The target was a DNA-binding transcriptional regulator of the MarR family from an unclassified Mucilaginibacter, and the sequence used may be just one domain of it. The site was a helical surface mixing charged, polar and hydrophobic side chains.

Target sequence: MIENRPEYLIHRLVMEMDRVADKILTENFGMSYKRCRVLAVLQDGGTKTQHDLALILGHSDPAVSKMLVELSKKGYVTVRIDPAHARKRLVTLTPKGNEITTKGSVMLHEHFNGILDKAKVDSTQYAALTRKLYEALIAKN

The binder was an antibody Fv, which started as: VH: EVQLVESGGGLVQPGGSLRLSCAASGFTLSSYVIHWVRQAPGKGLEWVAYIIPYGSLTSYADSVKGRFTISADTSKNTAYLQMNSLRAEDTAVYYCARGSYSRGKALAYWGQGTLVTVSS VL: DIQMTQSPSSLSASVGDRVTITCRASQSIKNRLAWYQQKPGKAPKLLIYSADKLQSGVPSRFSGSRSGTDFTLTISSLQPEDFATYYCQQSRSFDPTFGQGTKVEIK

Here is the predicted structure of the unmutated complex.
């Protein structure tokens, strides 16, 4: 069966992990996984432009703009126009945004470790193999 | 195996300070909620504080705000409770505990506790 | 702030008795309630989580139930090792709250 080939299994695994992450975050915080990823990028990298967020997350500028309106309304980010560049929107994580992102990350981390334990997969080996694949994929050559 | 070991308890005068340690093994401290819970002699359990080191997120019970500071050193896999301006009512056994999301945030893992006595 | 009111504060019972302890939350906590057993000089031990789920290694004579904001811990047939103090704890928020405790003593 073609769906059992490793390259297809990886896609199915990611789809199921994203579905479960979305369910956990929605049930506990009323927030989608996509929106949590925006907050996570800001938590890791600090203030970013709306365009930078679109590039990092692989979304269109309009899609990110829509998410930012919702996140700002909930008090998770602030969006301000750069006084030097009126067309640039600067996005900053709020303390409330940091709190939700931190709590969400703990829940997702614990859930994922539970899956590794159930499958009897060593978490250190999993992380090492996944990093090798990722670095090979993005390597310049 | 998950283990938590408290240390640093002792006798201290009112107004004094003390730092407790919670050494973790069997898991990476930075990605979990670590709590301090205390129990005065002959009394019930009282939550004191938590830390989530990953996001530097802390929370305190009203009874200790401004006097106690929870922190973590992820390189030593250890959490700390700095207790300042100690009062007689702070006399207790202090436990550290780890929450478990898979168990509804119940405290599934506890240390054995360390005694703090605040007395003239 | 979520208050947990536990009752009774103490009880005396004999080996083999059925023991019931109750805990009431001041507001809805859904099923986010845990029960702990504590013996003198020892750390609390988790018995029940999510109102009615038995922690691994805990004997089946322990059970938990929920009716709205009222929660019950039941020991169906008390054993000598069950003489201890029991605590409920809300786990709805990251800031947990404990009941006052129930001491179960030998009659």

Numbering runs sequentially along each chain rather than by an antibody scheme. All structures and effects here are computed predictions that have not been verified by experiment.

At the start, VH S31 and Y32 in CDR-H1 lay against target H109. In CDR-H2, VH I52, Y54, G55 and L57 covered target Q43 and the stretch from N98 to V106. VH S100 and Y101 in CDR-H3 hydrogen-bonded to target E110, and VL F94 in CDR-L3 rested on target K103 and M107.

The first variant was G to R at VH position 99, and the predicted call was: better. This CDR-H3 glycine had only grazed target E110, whereas arginine lay along it and formed a salt bridge. That charge pairing probably outweighed the hydrogen bonds lost from VH Y32 to target N113 and from the VH Y101 backbone to E110. VH Y101 also gained contact with target H111, and VL F94 with target V106. The edit was kept.

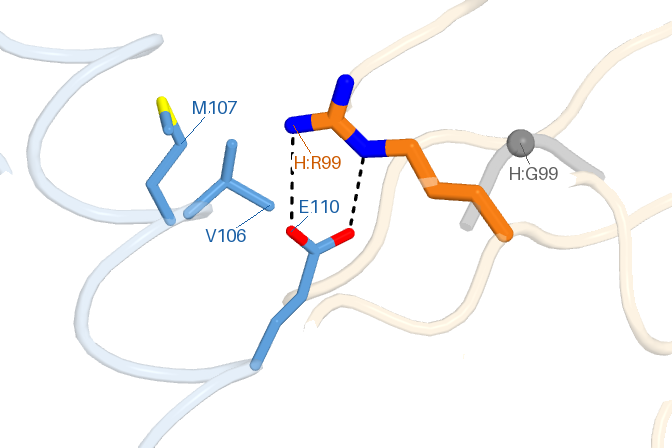
G to R at VH position 99 near target V106, M107 and E110, with the old residue in gray, the new one in orange and the target's residues in blue. These views use one predicted model apiece and draw its polar contacts as dashes; the text goes by what most predictions agree on, which may be fewer bonds.

With Y to R at VH position 32 and I to R at VH position 52, predicted binding was far weaker than for the best design so far. The tyrosine had touched target H109 and E110, and the isoleucine target T102, K103 and V106. The variant had no reliable placement. A long, charged side chain may fit poorly over V106 and beside K103, but the edits could not be judged separately.

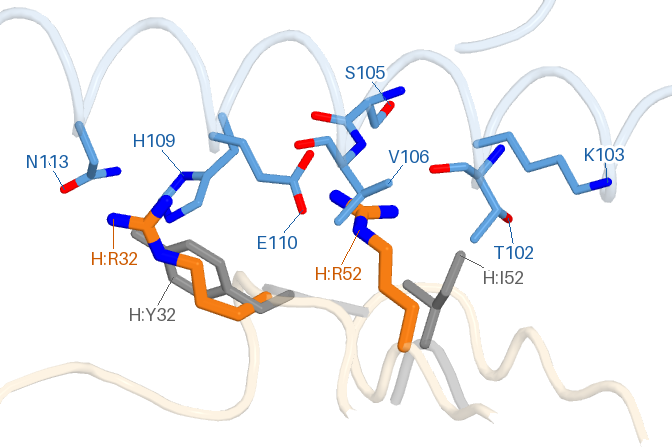
Y to R at VH position 32 and I to R at VH position 52, overlaid on the earlier pose near target T102, V106, H109 and E110.

F to Q at VL position 94 seemed to diminish predicted affinity sharply. The ring had covered target K103, V106 and M107, and with glutamine no dependable binding mode emerged. A polar amide is presumably a poor substitute on that largely greasy patch.

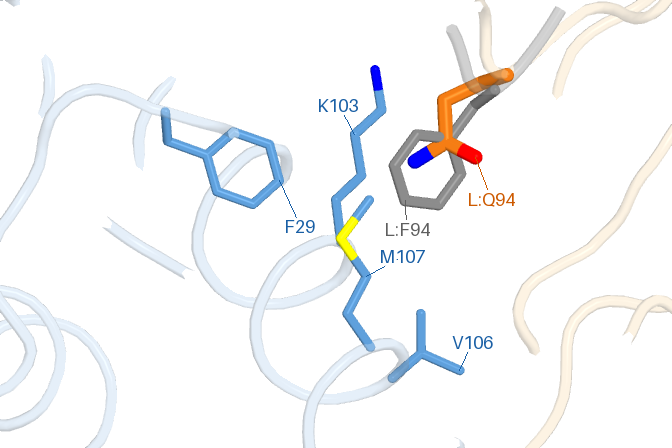
F to Q at VL position 94, with target F29, K103, V106 and M107.

Under Y to D at VH position 32 plus F to D at VL position 94, predicted affinity went down. VH D32 put a negative charge near target E110, where the ring had been. VL D94 formed a salt bridge with target K103 but gave up V106 and M107. Repulsion, lost hydrophobic contact or both may have outweighed that bridge and a new hydrogen bond from VH Y101 to target N28.

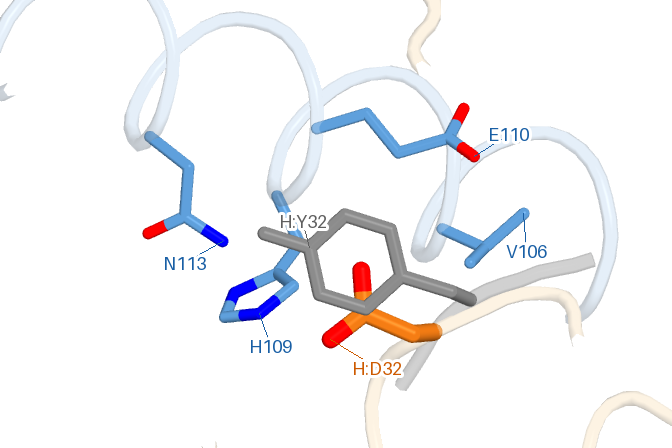
Y to D at VH position 32, with target H109, E110 and N113.

For F to R at VL position 94, the computed call was: far worse. The model could not settle on a complex. Like glutamine and aspartate, arginine removed the hydrophobic ring from target V106 and M107, and it may also have been repelled by target K103.

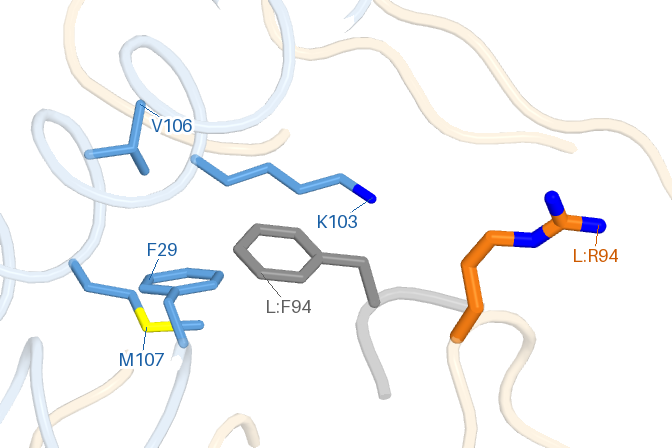
F to R at VL position 94, with target F29, K103, V106 and M107.

With Y to R at VH position 50 and L to N at VH position 57, modelled binding was much weaker than for the best design so far. VH Y50 had only brushed target K103, and arginine brought a like charge close to it. VH L57 had lain across target E99, T102 and K103, while asparagine hardly reached the first two. Either repulsion or poorer packing could have been responsible.

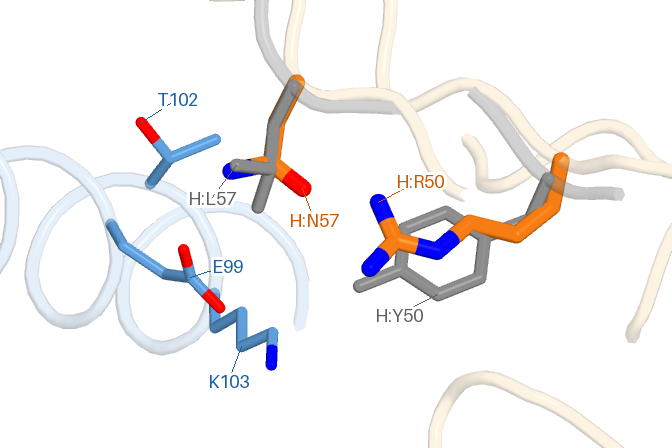
Y to R at VH position 50 and L to N at VH position 57, with target E99, T102 and K103.

G to A at VH position 55 with L to I at VH position 57 seemed to reduce predicted affinity greatly. No trustworthy pose was found. The glycine, close to target N98 and T102, may allow a turn that alanine strains, or isoleucine's earlier branch may spoil leucine's fit against target E99, T102 and K103.

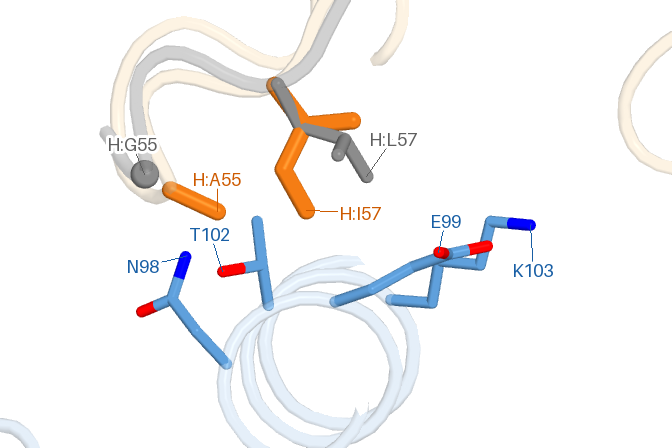
G to A at VH position 55 and L to I at VH position 57, overlaid on the earlier pose near target N98, E99, T102 and K103.

Under Y to F at VH position 32 and D to E at VL position 95, computed affinity went up. Phenylalanine retained the ring's contacts with target H109 and E110 and added N113, while VL position 95 had no lasting target contact either way. That hints at the ring as the cause, though neither edit was tried alone. Both were carried forward.

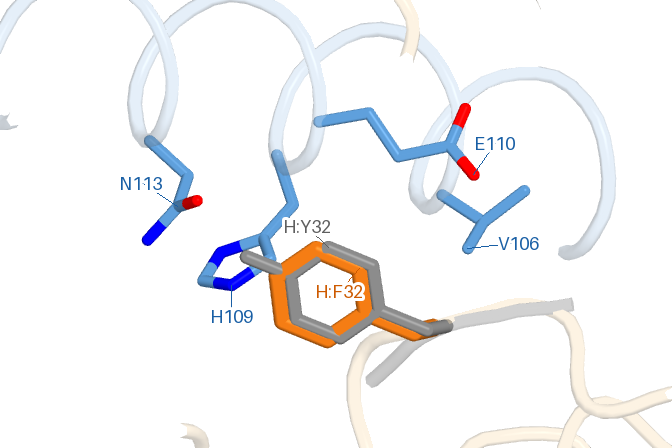
Y to F at VH position 32, with target H109, E110 and N113.

For I to Y at VH position 52 with Y to W at VH position 101, the predicted call was: far worse. The isoleucine had fitted against target T102 and V106, and the tyrosine among target I24, M107, E110 and H111. Both replacements were bulkier and may have crowded the interface, but without a credible pose this remained a guess.

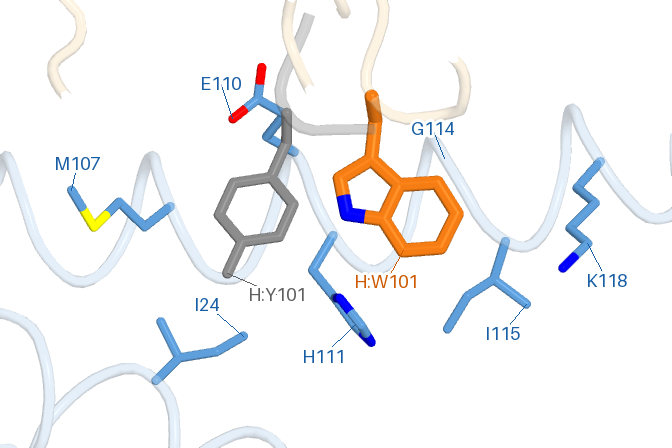
Y to W at VH position 101, with target I24, M107, E110 and H111.

With Y to H at VH position 54, predicted binding was about the same as for the best design so far. Tyrosine had leaned on target Q43 and hydrogen-bonded to it, whereas the smaller histidine only skimmed Q43 and S105. That bond therefore looked dispensable, although tyrosine stayed.

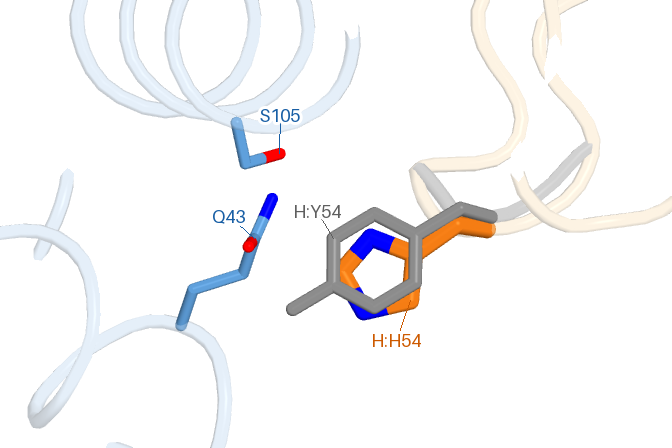
Y to H at VH position 54, with target Q43 and S105.

Y to F at VH position 54 with G to T at VH position 55 seemed to cut modelled affinity severely. The tyrosine had hydrogen-bonded to target Q43 and the glycine backbone to target N98, and the variant could not be placed with confidence. Since histidine had managed without the Q43 bond, suspicion fell more on the branched threonine, though phenylalanine was not cleared.

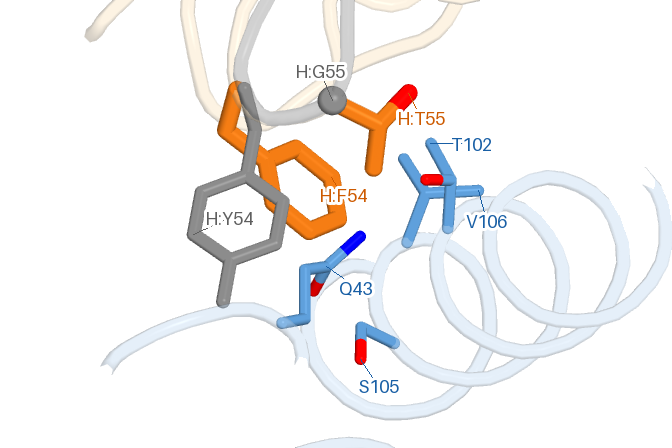
Y to F at VH position 54 and G to T at VH position 55, overlaid on the earlier pose near target Q43, T102, S105 and V106.

Under I to F at VH position 52, predicted affinity fell steeply. The side chain moved from target T102 and V106 to V106 and H109, and the whole pose shifted. Despite new contacts elsewhere, VH F32 lost target H109, VH V33 lost target V106, and VH Y54 lost its bond to target Q43. The spot appeared too tight for a large side chain, consistent with the arginine and tyrosine variants.

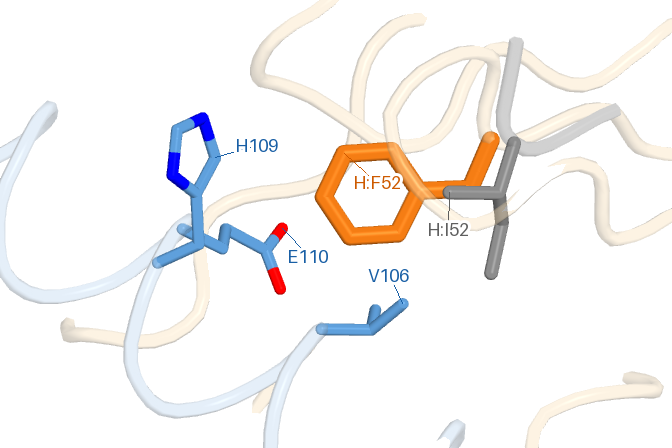
I to F at VH position 52, with the old binder overlaid on the new pose near target V106, H109 and E110.

For L to K at VH position 57, the computed call was: far worse. No convincing complex formed, although target E99 offered an opposite charge. Together with the asparagine and isoleucine variants, this suggested that leucine's particular hydrophobic shape suited the surface of target E99, T102 and K103.

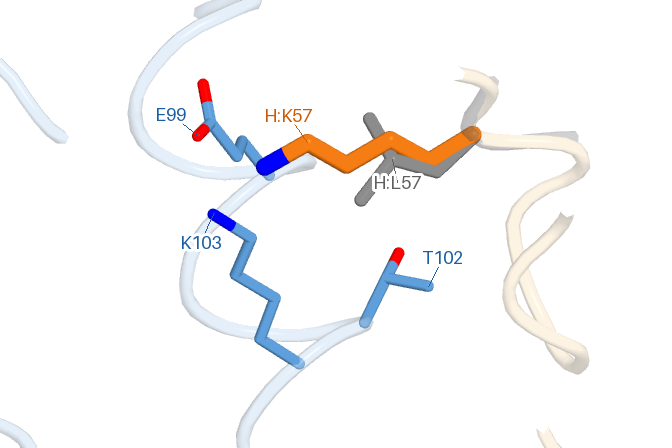
L to K at VH position 57, overlaid on the earlier pose near target E99, T102 and K103.

With S to G at VH position 31 and K to M at VH position 105, predicted binding was stronger than for the best design so far. Glycine traded serine's contact with target H109 for light touches on V106, H109 and E110. Methionine kept lysine's contact with target M107 but not its hydrogen bond to target N28, and the VH G55 bond to target N98 also disappeared. An uncharged partner may suit M107, but the contacts did not clearly explain the gain or apportion it. Both edits were kept.

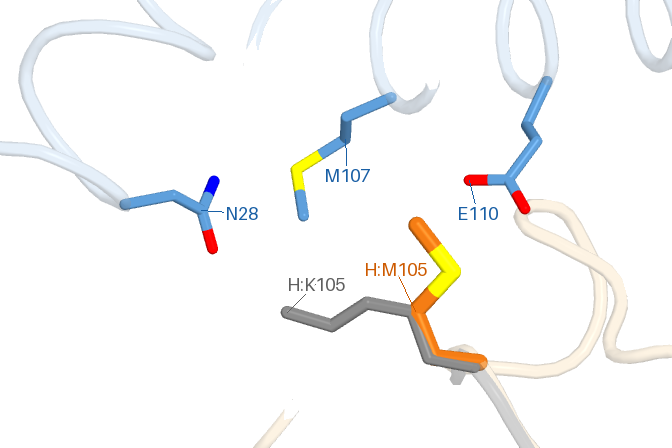
K to M at VH position 105, with target N28, M107 and E110.

G to R at VH position 55 with R to K at VH position 98 seemed to diminish predicted affinity. VH R55 hydrogen-bonded to target S105, where glycine had grazed N98 and T102, and VH K98 lost arginine's faint contact with target N113. The pose moved, making new contacts but pulling VH F32, V33 and I52 off target H109, V106 and T102 respectively. Those losses plausibly explained the drop, whichever edit caused them.

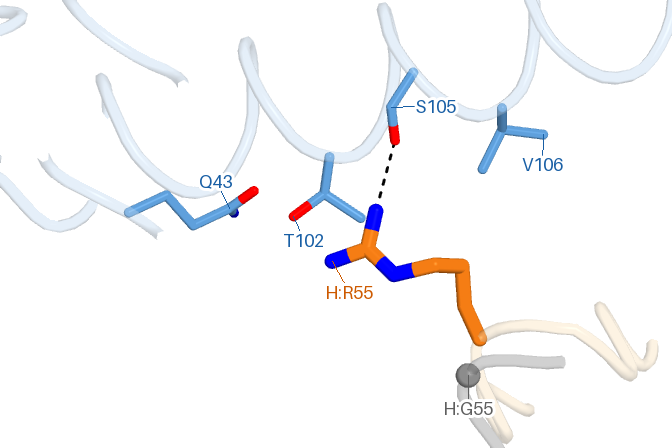
G to R at VH position 55, with the old binder overlaid on the new pose near target Q43, T102, S105 and V106.

Under R to G at VH position 98, computed affinity dropped a long way. Only a marginal contact with target N113 was lost, too little to explain this. The arginine, at the base of CDR-H3, may have supported the loop's shape, a role lysine might also fill imperfectly.

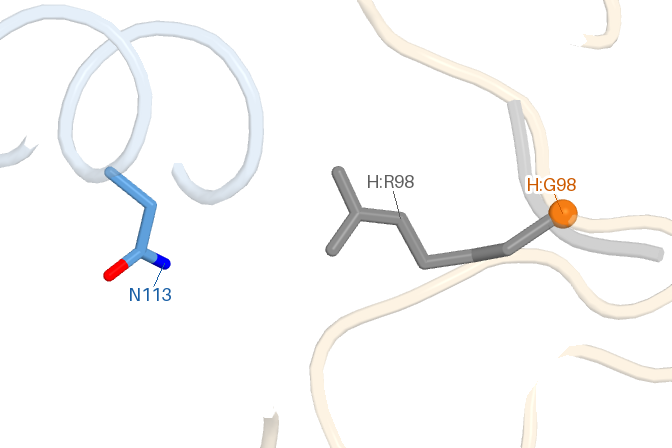
R to G at VH position 98, with target N113.

The best design overall carried G31, F32, R99 and M105 in VH and E95 in VL. It was predicted to bind far better than the start, with a confidently modelled interface.

Final design: VH: EVQLVESGGGLVQPGGSLRLSCAASGFTLSGFVIHWVRQAPGKGLEWVAYIIPYGSLTSYADSVKGRFTISADTSKNTAYLQMNSLRAEDTAVYYCARRSYSRGMALAYWGQGTLVTVSS VL: DIQMTQSPSSLSASVGDRVTITCRASQSIKNRLAWYQQKPGKAPKLLIYSADKLQSGVPSRFSGSRSGTDFTLTISSLQPEDFATYYCQQSRSFEPTFGQGTKVEIK

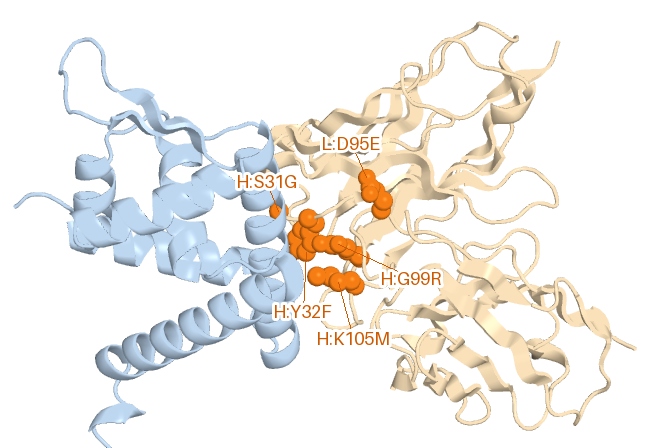
The whole final complex, with the target in pale blue, the binder in pale orange and side chains that differ from the start as orange spheres.

For this target, the predictions favored hydrophobic coverage of the helix bearing T102, K103, V106 and M107, plus a positive partner for E110, supplied by VH R99. The coverage came from a compact isoleucine at VH 52, leucine at VH 57 and phenylalanine at VL 94, supported by VH V33, Y101 and M105. An aromatic ring at VH 32 suited target H109 and N113, while VH 54 accepted tyrosine or histidine. The predictions argued for keeping VH R98 and, less certainly, VH G55. They disfavored bulk at VH 52 and polar or charged replacements at VH 57 and VL 94. On evidence mostly from paired edits, they also disfavored negative charge beside target E110 and positive charge beside target K103.